Changes to a nanobody against the bacterial ATP synthase epsilon chain

Target, the ATP synthase epsilon chain: MAENQTKLHCVVVTPEKALVDQASDSLVIPLFDGEMGILPNRAALVSKLGFGCLRIRNGSTDSFFFIEGGTVQISKNIVTLLTPRATELAALDVTSAKALIESNLEGKTANERSKLKERARAIVRASSKLNRK

Starting nanobody, numbered sequentially along its chain: QVQLVETGGGLVQPGGSLRLSCTASGFTVREYFMNWVRQAPGKGLEWLSSITAKDGITTYADSVKGRFTISRDNAKNTLYLQMNSLQPDDTAVYFCARLDVRPGEGVSWYWGQGTQVTVSS

Predicted starting complex, target first:
């Protein structure tokens, strides 16, 4: 079976290290304006990432990572996510994120509060993917 | 060999502007995923902006969007970062960086030595 004809290669990189480097059958990536499904042999793409969940599907296995913005480039079945931070979904502190959403965040500007709550809501939304089926 | 040299840093007052330059040798800037990254005193690396190979699509971190502009001059093989409305929180060492991705072989960053930007009254 020809691996290169039916597989994507997903790479998640921060400035400090590569966090993910694995083959996959399909991806779901969190663009700034919504989720996008990626299959092998699609046209090249460059876009902005938002806060959200990367799903990496390989065979019967799904891996999930929370992505905190950045850039995605797709070319020749290589999908590169350059992000300031990525965290395995199971390692997210959902309890703290829920508490942060309800907090008044004293000492923060309105813009800082908005961004922190946007991230926290995205964490909570992403965590539901671990509980599906 | 791959080399990146940043210039244009310095001391500037709040509200001021600077343009950083990154001259590349050993490769053609247009052909690679190029980045600006900074490190403030006592903090980790913070990605700021990228420009993609060939197509030149630019992206920015929220912290600098609207104030900073990445660009390149292919004739001079140089990457730029125009920084406007600078504030004390922008004080950092600024690095030009090339990101290489080789599936199954790993990821490499190529860094310059950095240029210091200090924003102070």
């Amino acid at each position: 079976m020809a691996e290169n004809q039916t597989k994507l290669h997903c790479v998640v990189v921060t400035p400090e290290k590569a966090l993910v480097d694995q083959a996959s059958d399909s991806l779901v990536i969190p663009l700034f304006d919504g989720e996008m499904g990626i299959l092998p042999n699609r046209a090249a793409l460059v876009s902005k990432l938002g806060f959200g969940c990367l799903r990496i599907r390989n065979g019967s296995t799904d891996s999930f990572f929370f992505i905190e913005g950045g850039t995605v480039q797709i070319s020749k079945n290589i999908v590169t996510l350059l992000t300031p931070r990525a965290t395995e979904l199971a390692a997210l502190d959902v309890t703290s994120a829920k508490a942060l959403i309800e907090s008044n965040l004293e000492g923060k500007t309105a813009n800082e509060r908005s961004k922190l709550k946007e991230r926290a809501r995205a964490i909570v939304r992403a965590s539901s993917k671990l509980n599906r089926k | 060999q791959v080399q990146l040299v940043e210039t244009g840093g310095g001391l500037v007052q709040p509200g001021g502007s600077l343009r950083l330059s990154c001259t590349a040798s050993g490769f053609t800037v247009r052909e690679y995923f190029m980045n600006w990254v900074r490190q403030a005193p006592g903090k980790g690396l913070e990605w700021l902006s990228s420009i993609t190979a060939k197509d030149g699509i630019t992206t920015y971190a929220d912290s600098v969007k609207g104030r900073f502009t990445i660009s390149r001059d292919n004739a001079k093989n140089t990457l730029y970062l125009q920084m406007n409305s600078l504030q004390p929180d922008d004080t950092a060492v600024y690095f030009c960086a090339r990101l290489d991705v080789r599936p199954g072989e790993g990821v490499s960053w190529y860094w310059g030595q950095g240029t210091q930007v200090t924003v102070s009254s």

All structures and outcomes here came from comparing computed complexes, and none was measured.

Trial 1. When G104D/G106D was modeled, the complex was greatly destabilized relative to the starting design, which remained the baseline. These two CDR3 glycines had grazed target D21, with G104 also near target H9, and the variant could not be placed reliably. The new carboxylates may have repelled target D21, or the loop may have needed glycine's flexibility. Neither change was tested alone.

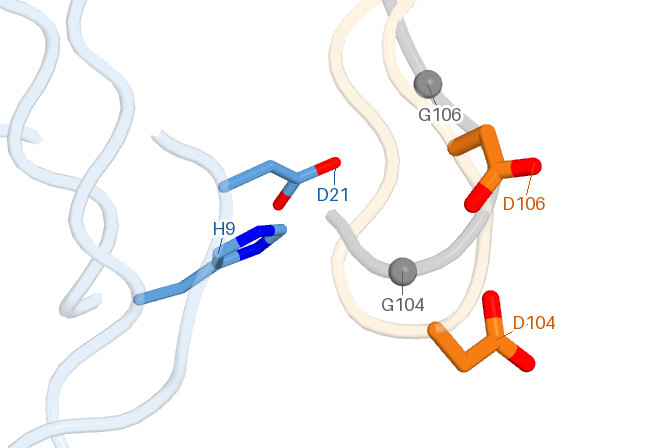
G104D/G106D beside target H9 and D21, with old side chains in gray, new ones in orange and target residues in blue. The close-ups each come from a single predicted structure, whose polar contacts are dashed; the text counts only contacts that most of the models share.

Trial 2. The binder bearing K54D was predicted to engage the target about as tightly as the baseline did, and the change was not kept. Neither lysine nor aspartate at this CDR2 position made a lasting contact with the target, which probably explains why reversing the charge mattered so little.

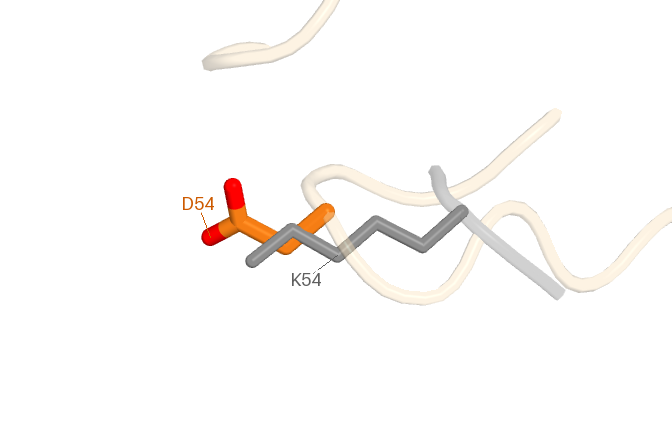
K54D, with no target residue close enough to be drawn.

Trial 3. The bottom line on T59Y was poorer predicted binding, so threonine stayed. In CDR2, T59 had rested against target T71 and hydrogen-bonded to it. With tyrosine there was no dependable model of the complex, suggesting that a large ring did not fit where the small threonine had.

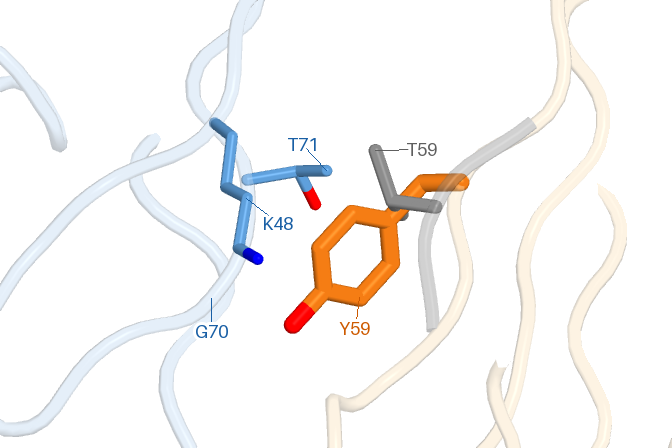
T59Y with target K48, G70 and T71.

Trial 4. According to the prediction, F33W made the binder better at holding the target, and it entered the baseline. The CDR1 phenylalanine had lain against target T71 and L82. Tryptophan kept both and reached target Q73 and T80 as well, so its broader ring probably covered these strands more fully. Elsewhere, binder G104 gained a backbone hydrogen bond to target D21.

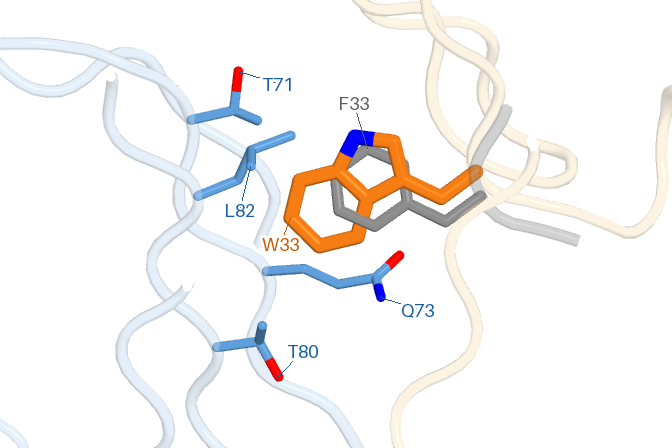
F33W with target T71, Q73, T80 and L82.

Trial 5. Introduced into the binder, P103M gave a predicted affinity that was essentially conserved, and proline was retained. Both side chains at this CDR3 position leaned on target H9 and I78. Binder G104 lost its backbone hydrogen bonds to target H9 and D21 at no evident net cost, so neither those bonds nor proline's rigidity appeared essential.

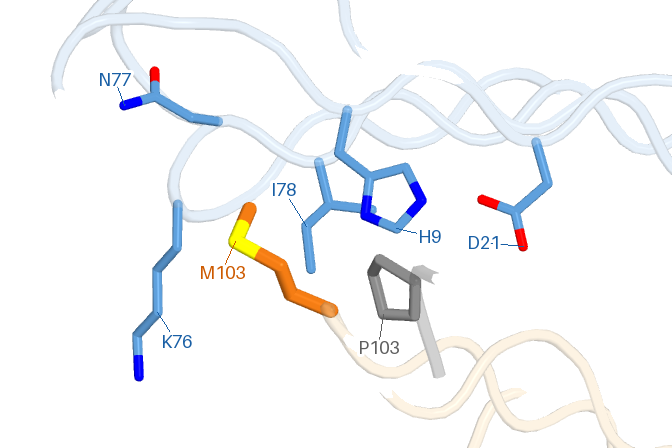
P103M with target H9, D21, K76, N77 and I78.

Trial 6. Swapped into the baseline, L99I/W109R impaired modeled binding, and both CDR3 changes were dropped. Binder L99 had touched target L82, whereas isoleucine found no regular partner. Binder W109 had covered target V13, P15 and L82 while hydrogen-bonding to the backbone of target T14. Arginine kept that bond but traded the nonpolar contacts for contact with target K17 and a hydrogen bond to its backbone. Binder T52 also left target V46. Lost hydrophobic cover was a plausible cause, though the two changes could not be separated.

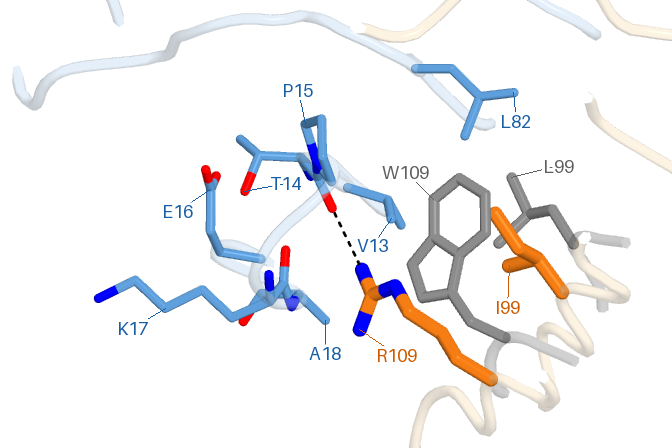
L99I/W109R with target V13 through A18 and L82.

Trial 7. When T59V was modeled, the stability of the complex was about the same, and the baseline stood. Valine resembles threonine in shape but has no hydroxyl. It stayed against target T71, giving up the hydrogen bond and a contact with target K48, while binder W111 picked up target P15. Read alongside the tyrosine result, this suggested that compact shape mattered more here than the hydrogen bond.

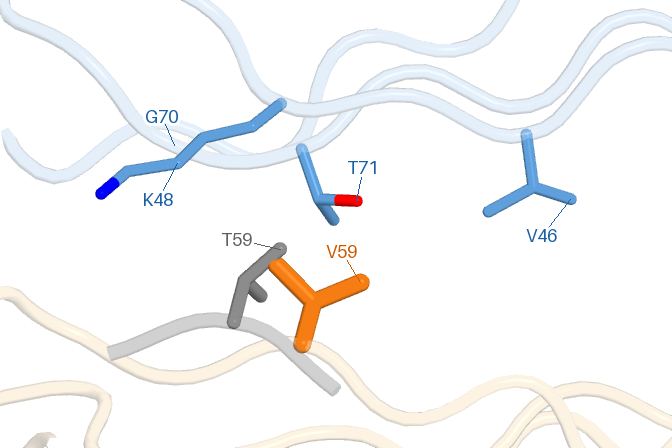
T59V with target V46, K48, G70 and T71.

Trial 8. The binder bearing S50N/P103L was predicted to engage the target far less tightly than the baseline did, and was set aside. In CDR2, S50 had only brushed target T71 and L82, while asparagine pressed against L82. Binder L103 kept proline's partners, target H9 and I78, but binder V101 lost target T80 and G104 lost its backbone hydrogen bonds. Since methionine had been tolerated at 103, a polar amide against a hydrophobic leucine was the likelier problem, although no variant isolated it.

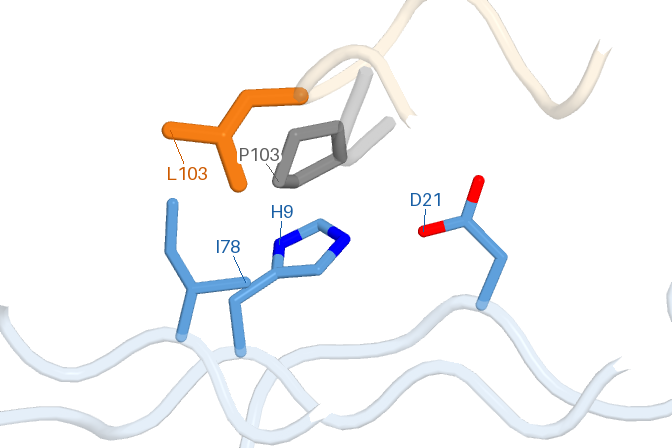
P103L with target H9, D21 and I78.

Trial 9. For W109Y, the bottom line was much poorer predicted binding, so tryptophan stayed. Tyrosine preserved the contacts with target V13 and P15 and the hydrogen bond to the T14 backbone, but fell short of target L82. Elsewhere, binder L99 gained target V13 and binder T59 no longer nestled against target T71. Both replacements at 109 had kept the hydrogen bond and lost L82, suggesting that the reach of the indole ring mattered.

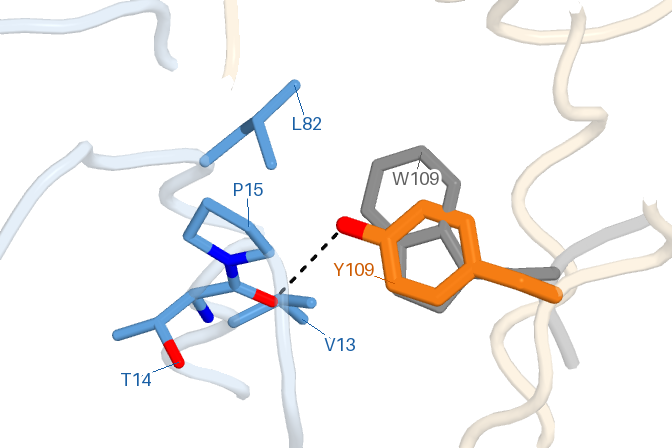
W109Y with target V13, T14, P15 and L82.

Trial 10. According to the prediction, I57F left the binder better able to hold the target, and it was carried forward. The CDR2 isoleucine had met only target V46, whereas phenylalanine extended to S47 too. A flat ring plausibly lay along this strand better than a branched side chain. Binder W109 also settled against target T14, while binder V101 lost target T80.

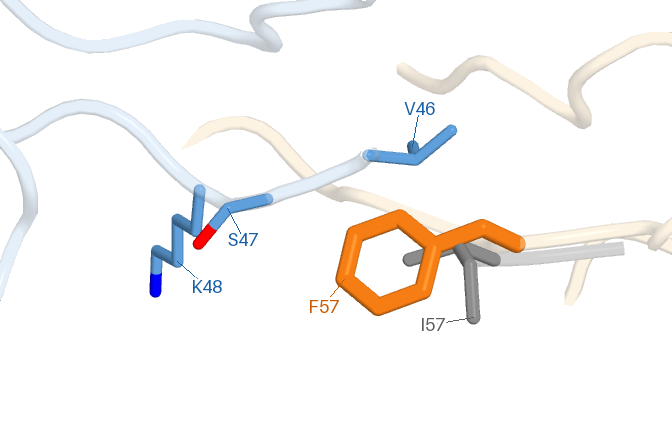
I57F with target V46, S47 and K48.

Trial 11. Once introduced, T52I gave an improved predicted affinity and joined the baseline. The CDR2 threonine had touched target V46, and isoleucine spanned both V46 and T71. Replacing a hydroxyl with a longer hydrocarbon branch probably suited the nonpolar surface around that valine. In the binder's framework, V37 also came into contact with target P15.

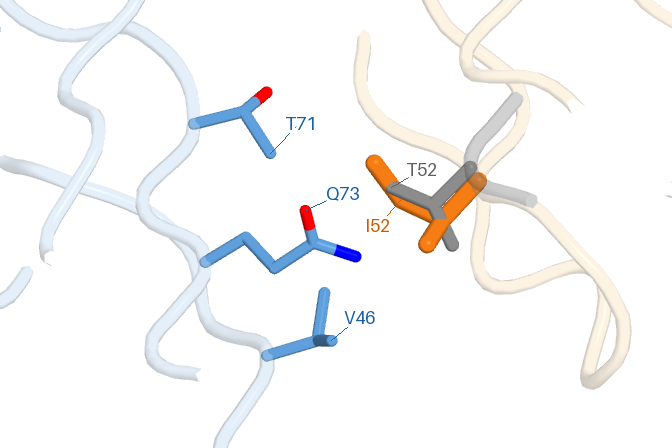
T52I with target V46, T71 and Q73.

Trial 12. Swapped into the baseline, F57M weakened predicted binding and was not kept. Methionine reached the same target residues, V46 and S47, so the contacts alone did not explain the loss. A flexible chain may simply have been a poorer substitute for a rigid aromatic face.

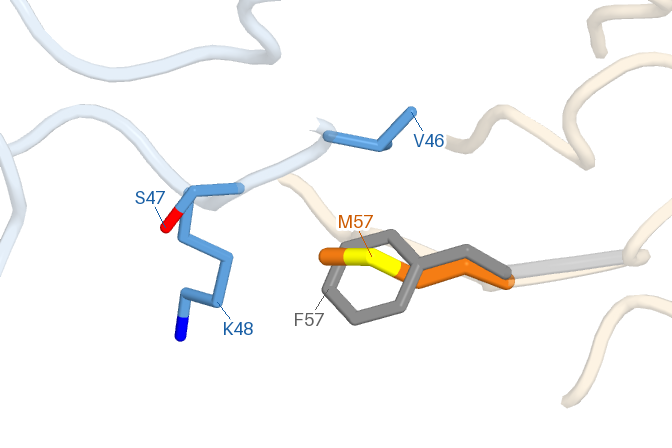
F57M with target V46, S47 and K48.

Trial 13. When F57L/V107L was modeled, the complex was strongly destabilized, and the baseline held. Binder F57 had lain on target V46 and S47, and V107 in CDR3 on target V13 and A18. The variant yielded no trustworthy arrangement to inspect. Removing the ring fit the earlier results at 57, but crowding from leucine at 107 could also have contributed.

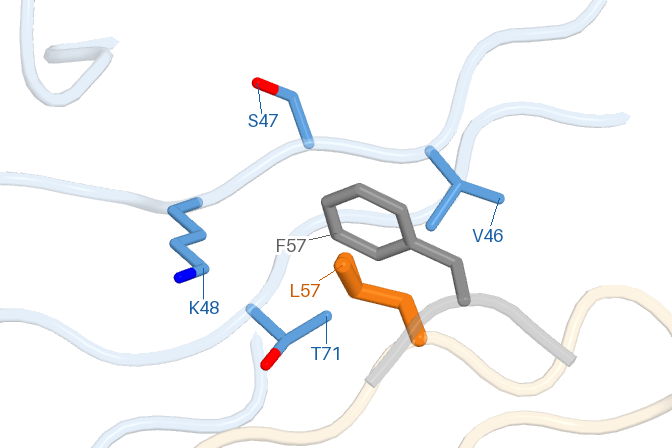
F57L with target V46, S47, K48 and T71.

Trial 14. The binder bearing V107A was expected to engage the target about as tightly as the baseline did, and valine was retained. Alanine still touched target V13 but no longer reached A18, which suggested that this second contact added little.

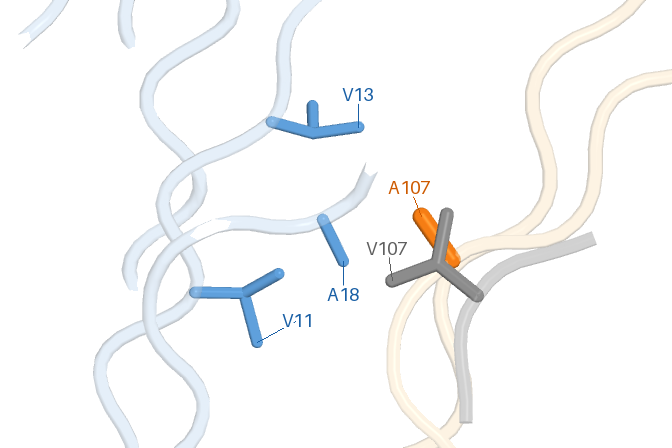
V107A with target V11, V13 and A18.

Trial 15. The bottom line on A53G/S108K was improved predicted binding, and both changes entered the baseline. Neither position 53 in CDR2 nor 108 in CDR3 contacted the target consistently, before or after. Around target K48, however, binder F57 gained a contact, binder T59 lost one, and binder K65 no longer held its like charge nearby. The benefit may have been indirect, through loop adjustment or reduced repulsion, and could not be assigned to either change.

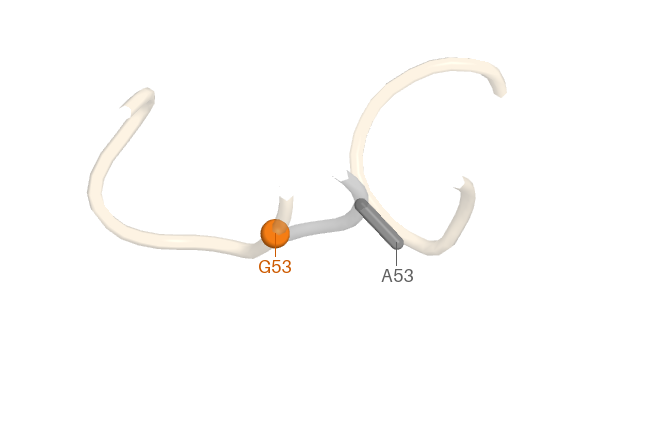
A53G, with no target residue near enough to be shown.

Trial 16. According to the prediction, T59K made the binder much worse at holding the target, and it was rejected. Lysine abandoned both the contact and the hydrogen bond with target T71, lying instead against target K48 and G70. Binder W47 lost target G70 and P84, though binder L99 gained target V13. Like tyrosine, lysine was probably too large here, and it also brought two positive side chains together.

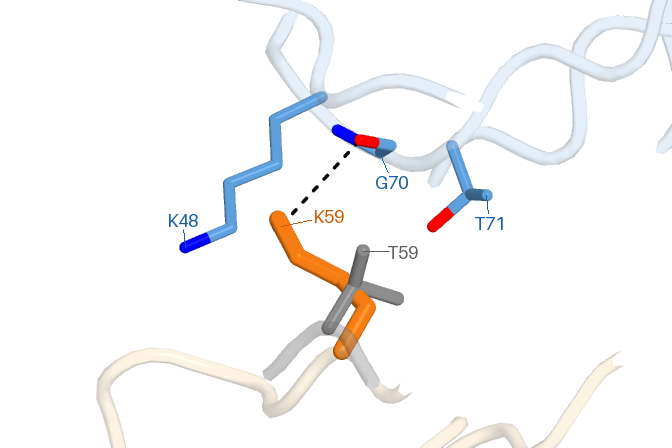
T59K with target K48, G70 and T71.

Trial 17. Introduced into the binder, N35R gave a severely compromised predicted affinity, so asparagine stayed. This CDR1 residue had only skimmed target L82, and the arginine variant could not be positioned with confidence. A long, charged side chain probably found neither room nor a partner beside that hydrophobic surface.

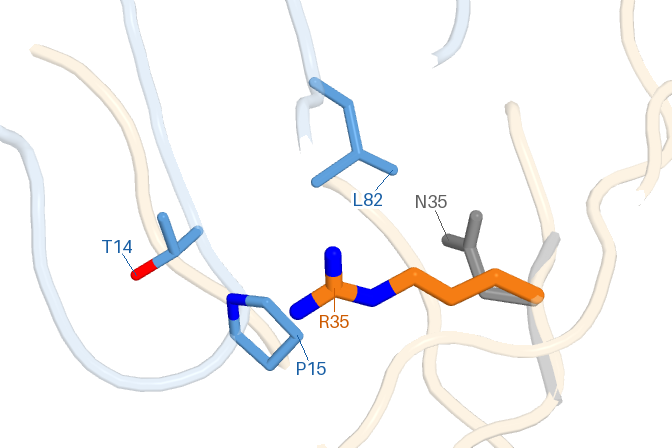
N35R, laid onto the earlier design's pose, with target T14, P15 and L82.

The best design overall carried F33W/T52I/A53G/I57F/S108K. It had a confidently modeled interface and was predicted to bind far better than the starting nanobody.

Final sequence: QVQLVETGGGLVQPGGSLRLSCTASGFTVREYWMNWVRQAPGKGLEWLSSIIGKDGFTTYADSVKGRFTISRDNAKNTLYLQMNSLQPDDTAVYFCARLDVRPGEGVKWYWGQGTQVTVSS

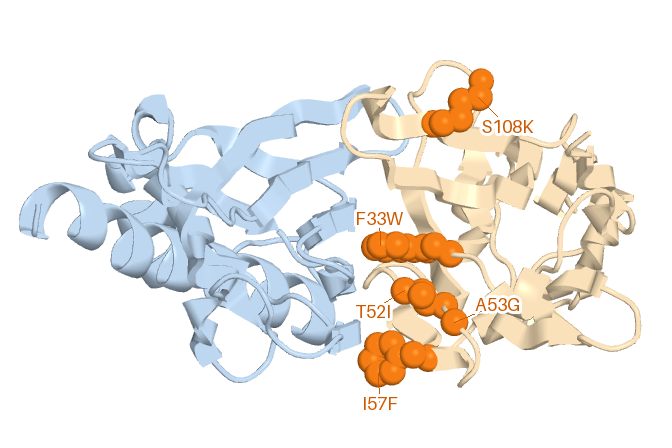
The whole final complex, with the target in pale blue, the binder in pale orange and side chains that differ from the start as orange spheres.

Against this target, the predictions favored broad, largely nonpolar cover of the exposed strands. Three binder aromatics stood out: W33 over target T71, Q73, T80 and L82; F57 along target V46 to K48; and W109 across target V13, P15 and L82, with its hydrogen bond to the T14 backbone. Binder position 52 did better with hydrophobic isoleucine beside target V46, and position 59 suited a compact, branched threonine or valine against target T71.

The binder tolerated methionine at 103, alanine at 107 and charge reversal at 54, while G53 and K108 were supported only as a pair. Its framework residues V37, L45, W47 and W111 surrounded target P15, and its D62 formed a salt bridge with target K115, but none of these was varied.

The predictions argued against giving up the ring at binder position 57, replacing tryptophan at 109, adding bulk or positive charge at 59, or putting arginine at 35. Less certainly, because the changes came in pairs, they also disfavored acidic side chains near target D21 and an added polar amide against target L82.